# Mutating a nanobody against a Fusobacterium KTSC domain

The target, a KTSC domain-containing protein from Fusobacterium (possibly just one domain of it): MDNIFLKNLDSELLKHLEYIPDKNILVVTFQNNNEYLYENVTSEIFETLKTAKSNPLYEYSYGKCFHRLIRSFPDVYIFHKIG

The starting nanobody: QVQLVESGGGLVQAGGSLRLSCAASGNFNDFDIVGWYRQTPGSQRELVATIIGRRGSFAGNTNYVDSVKGRFTISGDNAKNTVYLQMSSLKPEDTAVYYCNLDRLVRSGGGFDDYWGQGTQVTVSS

Modelled complex:
């Protein structure tokens, strides 16, 4: 499976998303250039985030989608600050 | 830039054990993501286990595919630049070519550098 790389998102919060489908690993670069690695992010969760700009459930926002799907569940999506 | 060399494969009886090694040509970086995959002819490679590298040790999180949980253990030795897969209670269905993989984050949104070994054959006879 090819790794997926979304650069320079149209988002006030998120800058880049880098995803390893086989390993369920998401790396997020924020607009302040901090980087975080998230574990246990399945392809279904990532696809929802990837398409957030088309989704009224998340008010068409990557930041809101990320917060509501992933950041709100730190016991599920174990995270590490990496830069 | 990073070369990965697997070793430790071979022929083993069902119920037996093997330890695979993945030697890297250089030091592992903090948050390098190392995986073992396996492949049988006519099938796609499948992930077996992952370990996230940490500076000073491989005390990072590990994950396993359900079919190997409790039988396989992934670990690392930073001093030897090596990641291991300890395989126990081997079954004929574990027969495959096993590959070591490294995903290394390229900072500032540069994606991942993705490195693969050449593979080592594991054959489990009944």
């Amino acid at each position: 499976m090819d790794n997926i790389f979304l650069k320079n998102l149209d988002s006030e919060l998120l800058k880049h998303l880098e995803y390893i489908p086989d390993k369920n690993i998401l790396v997020v670069t924020f607009q302040n250039n901090n980087e975080y690695l998230y574990e246990n992010v399945t392809s279904e969760i990532f696809e929802t985030l990837k398409t957030a700009k088309s989704n009224p459930l998340y008010e068409y926002s990557y930041g809101k989608c990320f917060h509501r799907l992933i950041r709100s569940f730190p016991d599920v999506y174990i995270f590490h600050k990496i830069g | 830039q990073v070369q990965l060399v697997e070793s430790g494969g071979g022929l083993v009886q069902a119920g037996g054990s093997l330890r695979l090694s993945c030697a890297a040509s250089g030091n592992f970086n903090d948050f390098d993501i190392v995986g073992w995959y396996r492949q049988t002819p006519g099938s796609q490679r499948e992930l077996v286990a992952t370990i996230i590298g940490r500076r000073g040790s491989f005390a990072g999180n590990t994950n396993y595919v359900d079919s190997v949980k409790g039988r396989f253990t992934i670990s690392g030795d930073n001093a030897k630049n090596t990641v291991y897969l300890q395989m126990s209670s081997l079954k004929p269905e574990d027969t495959a070519v096993y590959y070591c993989n490294l995903d290394r984050l390229v900072r500032s949104g540069g994606g991942f550098d993705d490195y693969w070994g050449q593979g080592t054959q594991v054959t489990v006879s009944s």

The site was a patch of strands and adjoining loops. Target K23 projected from a loop into a pocket lined by binder I33, Y37, L47, T50, N101 and D103. CDR3 covered the target's hydrophobic I20, V27 and I82 and reached its acidic E18 and E35, while CDR2 lay against target E39.

All structures and binding outcomes here came from computer prediction, not experiment. Residues are numbered sequentially along each chain, not by an antibody scheme. Each trial was compared with the template, the best design up to that point.

## 1. T50Y

T50Y, in CDR2, raised predicted affinity and became the template. The threonine had reached only target K23. Tyrosine kept that contact, extended to I25 and hydrogen-bonded to E39. A ring with a polar tip plausibly suited this mix of aliphatic surface and carboxylate, enough to offset a lost backbone hydrogen bond from binder I33 to target K23.

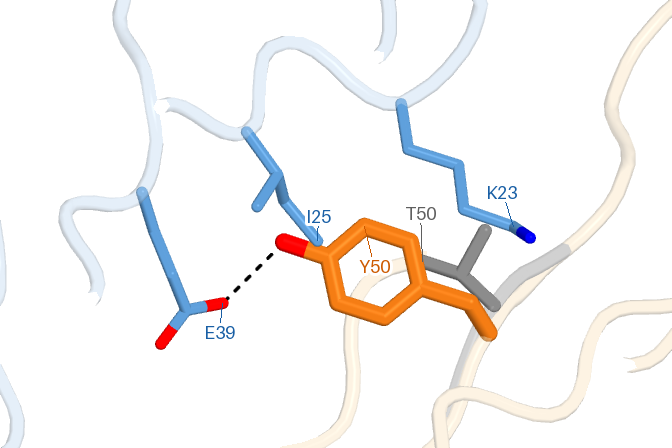
T50Y beside target K23, I25 and E39, with the old side chain gray, the new one orange and target residues blue. Each close-up shows one of several predicted models, with close polar atoms joined by dashes; the discussion ignores those that don't recur across predictions.

## 2. G111H

G111H, in CDR3, gave a poorer predicted binder. The glycine backbone had hydrogen-bonded to target E18, whereas histidine only grazed E18 and F5. Hydrogen bonds from binder D103 to target N3 and binder R54 to target H80 also disappeared. The loop may have needed glycine's flexibility to approach closely.

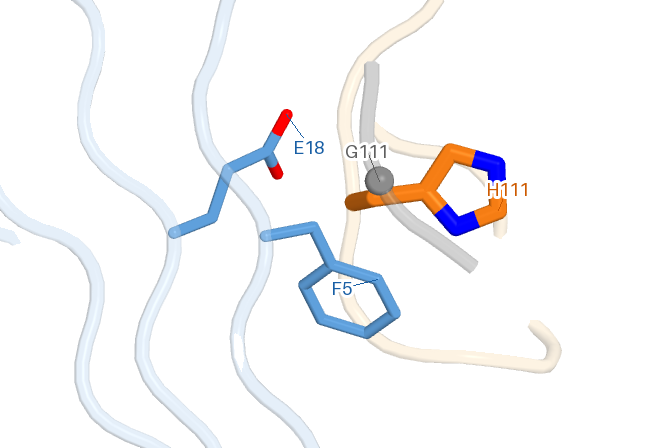
G111H with target F5 and E18.

## 3. D103M

With D103M, in CDR3, predicted affinity fell sharply. The aspartate had formed a salt bridge with target K23 and a hydrogen bond to N3. Methionine still touched I20 and K23 but could supply neither polar interaction. Binder Y37 picked up a hydrogen bond to the lysine, apparently a poor substitute for a countercharge.

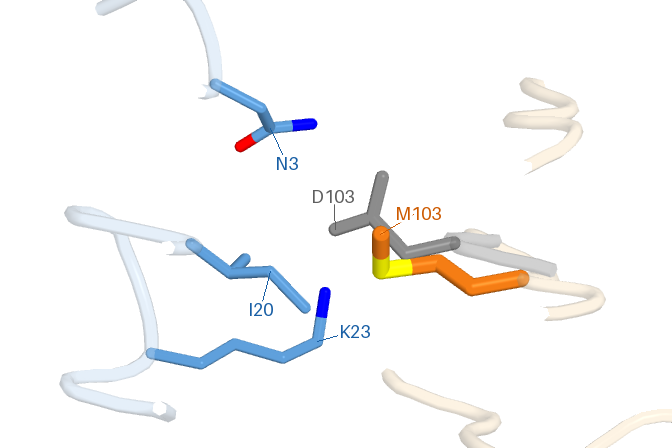
D103M with target N3, I20 and K23.

## 4. Y50Q+I52T

The CDR2 pair Y50Q+I52T made a much poorer predicted binder. The variant could not be placed reliably on the target, so its contacts were unknown. In the template, Y50 had spanned target K23, I25 and E39, and I52 had leaned on E39. Losing nonpolar bulk was a plausible cause, but the trial could not apportion blame.

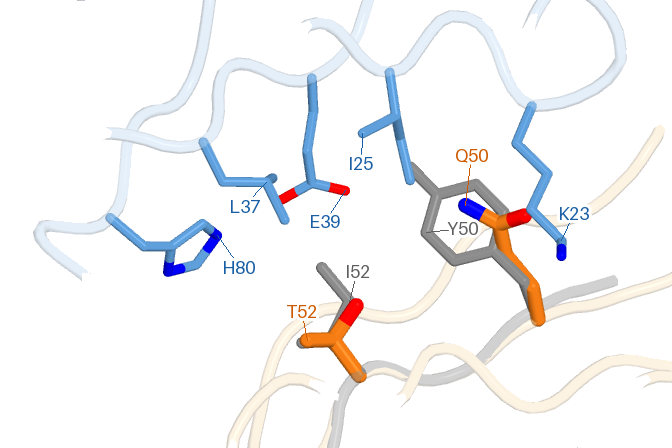
Y50Q+I52T, laid onto the earlier design's pose, with target K23, I25, L37, E39 and H80.

## 5. G35E

G35E, in CDR1, lowered predicted affinity steeply, again leaving the binding mode uncertain. The glycine had just brushed target K23. An acid near a lysine might look attractive, but the pocket was already closely lined and binder D103 already supplied a negative charge. Glutamate probably found no room.

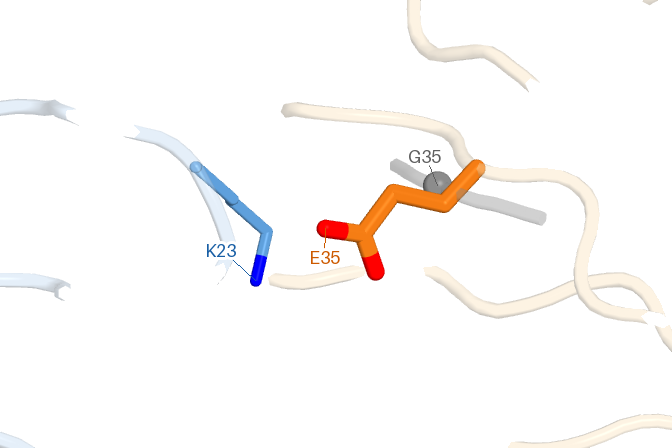
G35E with target K23.

## 6. F112H

After F112H, in CDR3, predicted affinity fell. Phenylalanine had rested against target E18 and I20. Histidine kept both contacts and added hydrogen bonds to N3 and E18, although binder R54 lost its bond to target H80. The local contacts did not explain the decline; perhaps the new bonds failed to repay the cost of removing water from a polar ring.

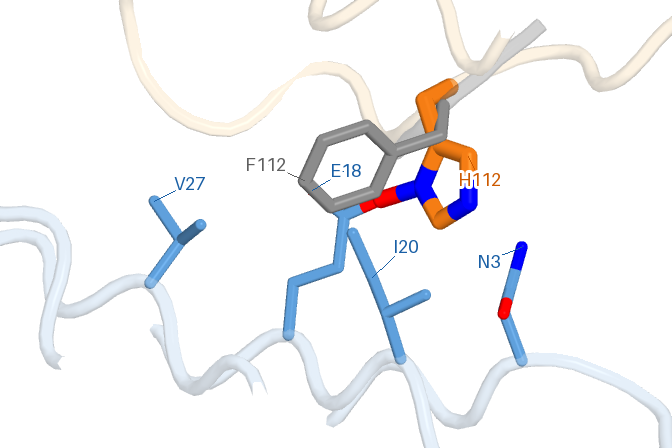
F112H with target N3, E18, I20 and V27.

## 7. G53I+F112L

G53I+F112L produced a better predicted binder, and both mutations were carried forward. Position 53, in CDR2, had no consistent target contact before or after. Leucine at 112 stayed on target I20 but gave up E18. Elsewhere, binder I33 regained its backbone hydrogen bond to target K23 and reached L37. The binder may have seated better, though neither mutation could be credited alone.

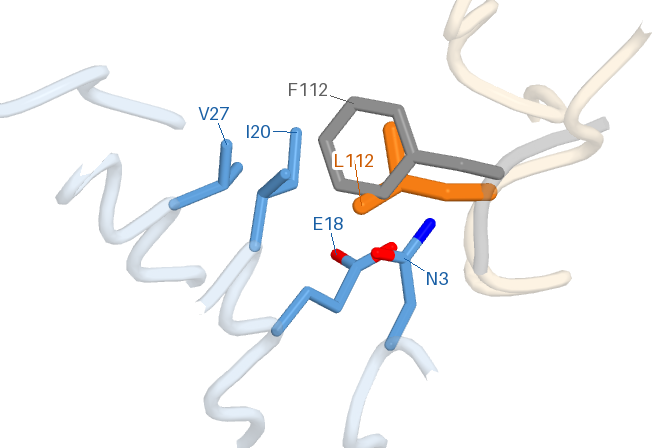
F112L with target N3, E18, I20 and V27.

## 8. I52V

I52V, in CDR2, caused a large fall in predicted affinity. Isoleucine had lain against target L37 and E39, while valine, one carbon smaller, held no lasting contact. The backbone hydrogen bond from binder I33 to target K23 went too. Reach seemed to matter here as well as hydrophobicity.

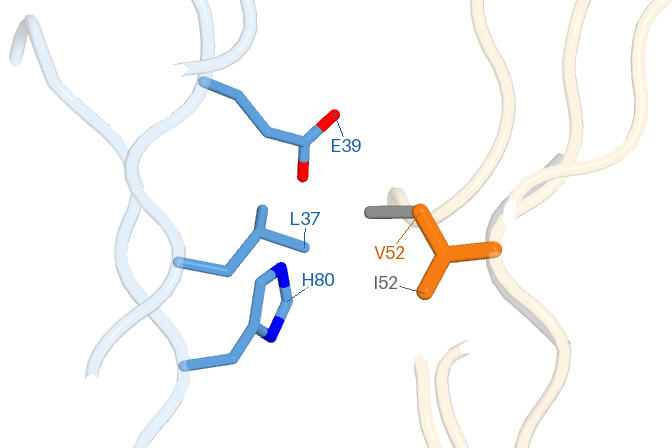
I52V with target L37, E39 and H80.

## 9. Y50T+L112F

Restoring two starting residues with Y50T+L112F gave a far poorer predicted binder. Threonine retained target K23 but lost I25 and the hydrogen bond to E39. Phenylalanine recovered target E18 alongside I20, yet the binder shifted, and its Y37 came away from target K23. This trial alone could not separate the two effects.

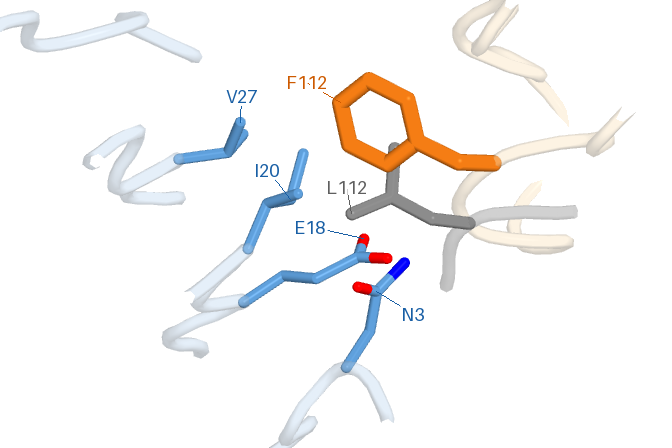
L112F with target N3, E18, I20 and V27.

## 10. Y50T

Y50T by itself also cut predicted affinity sharply. Position 50 again touched only target K23, and gains elsewhere, including a hydrogen bond from binder Y37 to target D22, did not compensate. Removing the tyrosine was thus sufficient for a large loss, probably because threonine could not span the distance to target I25 and E39.

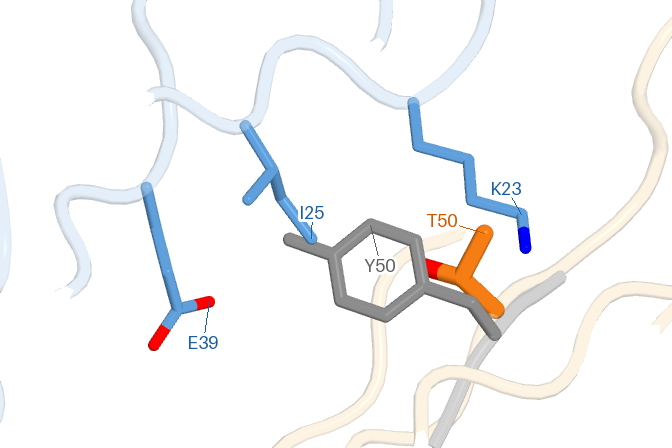
Y50T with target K23, I25 and E39.

## 11. S108R

Predicted affinity rose with S108R, in CDR3, and this variant became the template. Serine had made no regular contact. Arginine formed a salt bridge with target E35 and a hydrogen bond to the I82 backbone, the role binder R107 had played in the starting design.

The loop appeared to rearrange. R107 now lay along target F5 and H16 while still pairing with E35, and binder V106 and L112 also met F5. Binder N63 gained a hydrogen bond to target E39, while I33 and I52 lost some contacts. The benefit may have come from both the added charge pair and the new loop position.

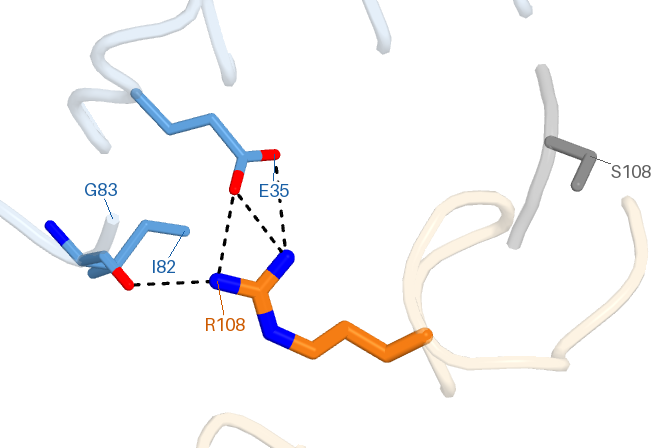
S108R with target E35, I82 and G83, the old binder laid onto the new pose.

## 12. R107F

R107F, in CDR3, was a poorer predicted binder than the template. Phenylalanine preserved the contacts with target F5 and H16 and added V27, but forfeited arginine's hydrogen bond to T29 and salt bridge with E35. The position seemed to reward a side chain with both a nonpolar stem and a charged tip.

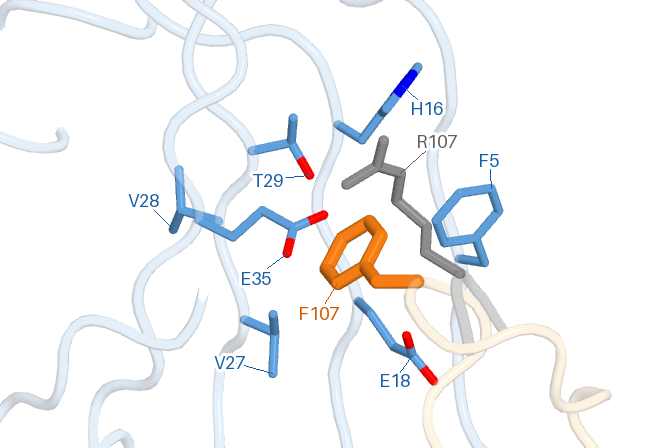
R107F with target F5, H16, E18, V27, V28, T29 and E35.

## 13. L112F

L112F, now made alone, lowered predicted affinity. In this template, leucine nestled against target N3, I4 and F5, with a backbone hydrogen bond to N3. Phenylalanine kept only F5, suggesting that the rigid ring fitted this corner less well. Because the loop had moved, this did not settle which mutation had helped in trial 7.

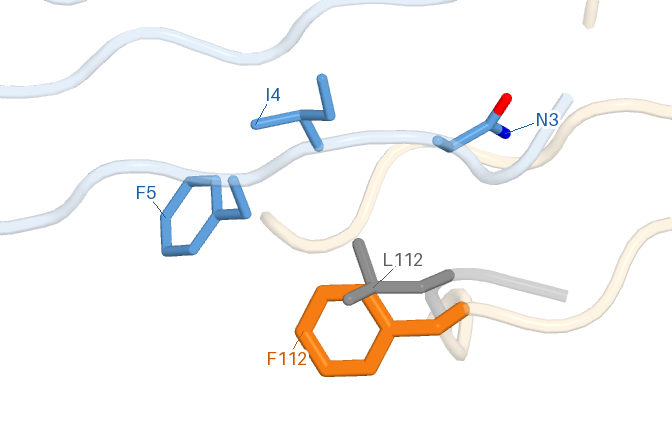
L112F with target N3, I4 and F5.

## 14. Y50D

Y50D sent predicted affinity far below the template's, and no trustworthy binding geometry emerged. Aspartate might have paired with target K23, but it would also have brought a negative charge near E39. Like threonine, it lacked the length and nonpolar surface with which tyrosine had covered target I25.

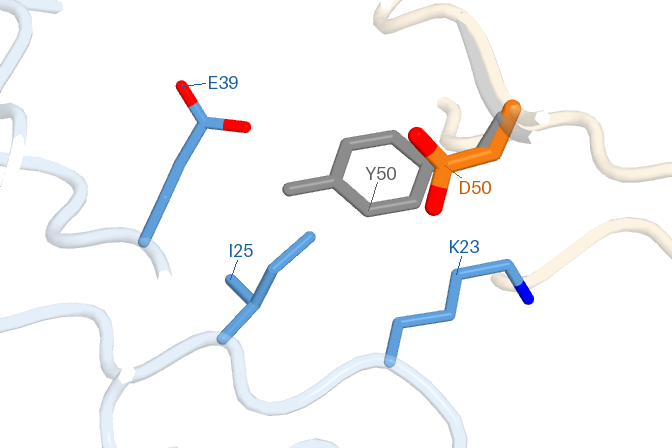
Y50D, laid onto the earlier design's pose, with target K23, I25 and E39.

## 15. L105G

With L105G, in CDR3, the design became a much poorer predicted binder. Leucine had sat against target E18 and V27, and glycine maintained neither contact. The binder moved, and its neighboring V106 lost both target F5 and a backbone hydrogen bond to E18. The leucine probably anchored this stretch of loop.

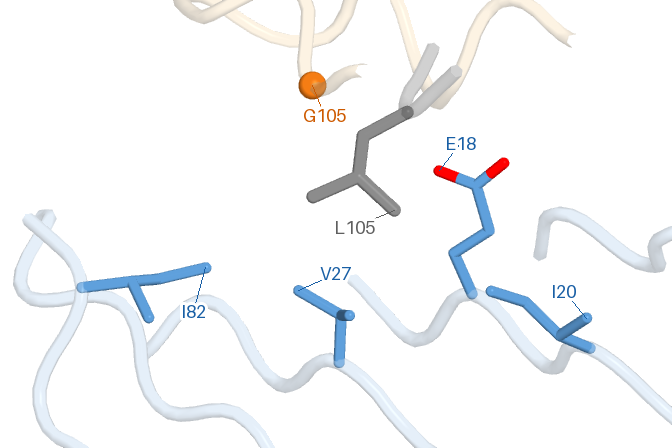
L105G with target E18, I20, V27 and I82.

## 16. F31D

F31D, in CDR1, brought a steep drop in predicted affinity. Phenylalanine had covered target I82. Aspartate still touched it and added a hydrogen bond to the G83 backbone, but a carboxylate was presumably a poor partner for isoleucine. Farther away, binder N63 lost its hydrogen bond to target E39, and binder L105 left target E18.

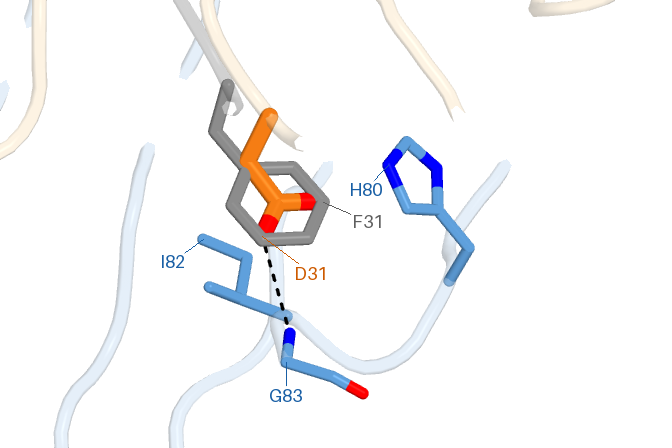
F31D with target H80, I82 and G83.

## The best design and the target's preferences

The best design came from trial 11 and carried T50Y+G53I+S108R+F112L. It was a far better predicted binder than the start, with a confidently modelled interface.

Its sequence: QVQLVESGGGLVQAGGSLRLSCAASGNFNDFDIVGWYRQTPGSQRELVAYIIIRRGSFAGNTNYVDSVKGRFTISGDNAKNTVYLQMSSLKPEDTAVYYCNLDRLVRRGGGLDDYWGQGTQVTVSS

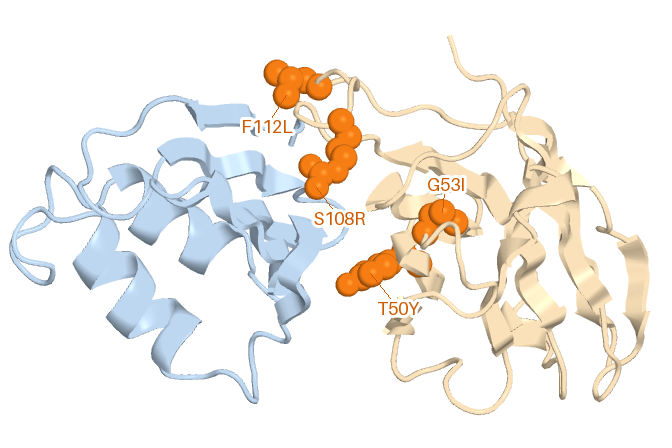
The whole final complex, with the target pale blue, the binder pale orange and side chains that differ from the start as orange spheres.

The predictions favored enclosing target K23, with binder D103 as its countercharge, Y37 and N101 as hydrogen-bond partners, and glycine at 35 apparently leaving room. Beside that pocket they favored tyrosine at binder position 50, long enough to cover target I25 and hydrogen-bond to E39.

Around this center, they favored hydrophobic side chains of the appropriate size: binder F31 on target I82, I52 on L37, L105 on V27, and L112 against N3, I4 and F5. Arginines at binder positions 107 and 108 suited target E35. Binder I53 was retained, but its own contribution remained unknown.

The predictions disfavored shortening binder residues 50, 52 or 105, removing the charge at 103 or 107, and placing acids at 31, 35 or 50. They also disfavored histidine in place of G111 and, in the final loop arrangement, phenylalanine at 112. Trading a hydrophobic side chain for a polar one lowered predicted affinity at 31 and 112, even though it added hydrogen bonding.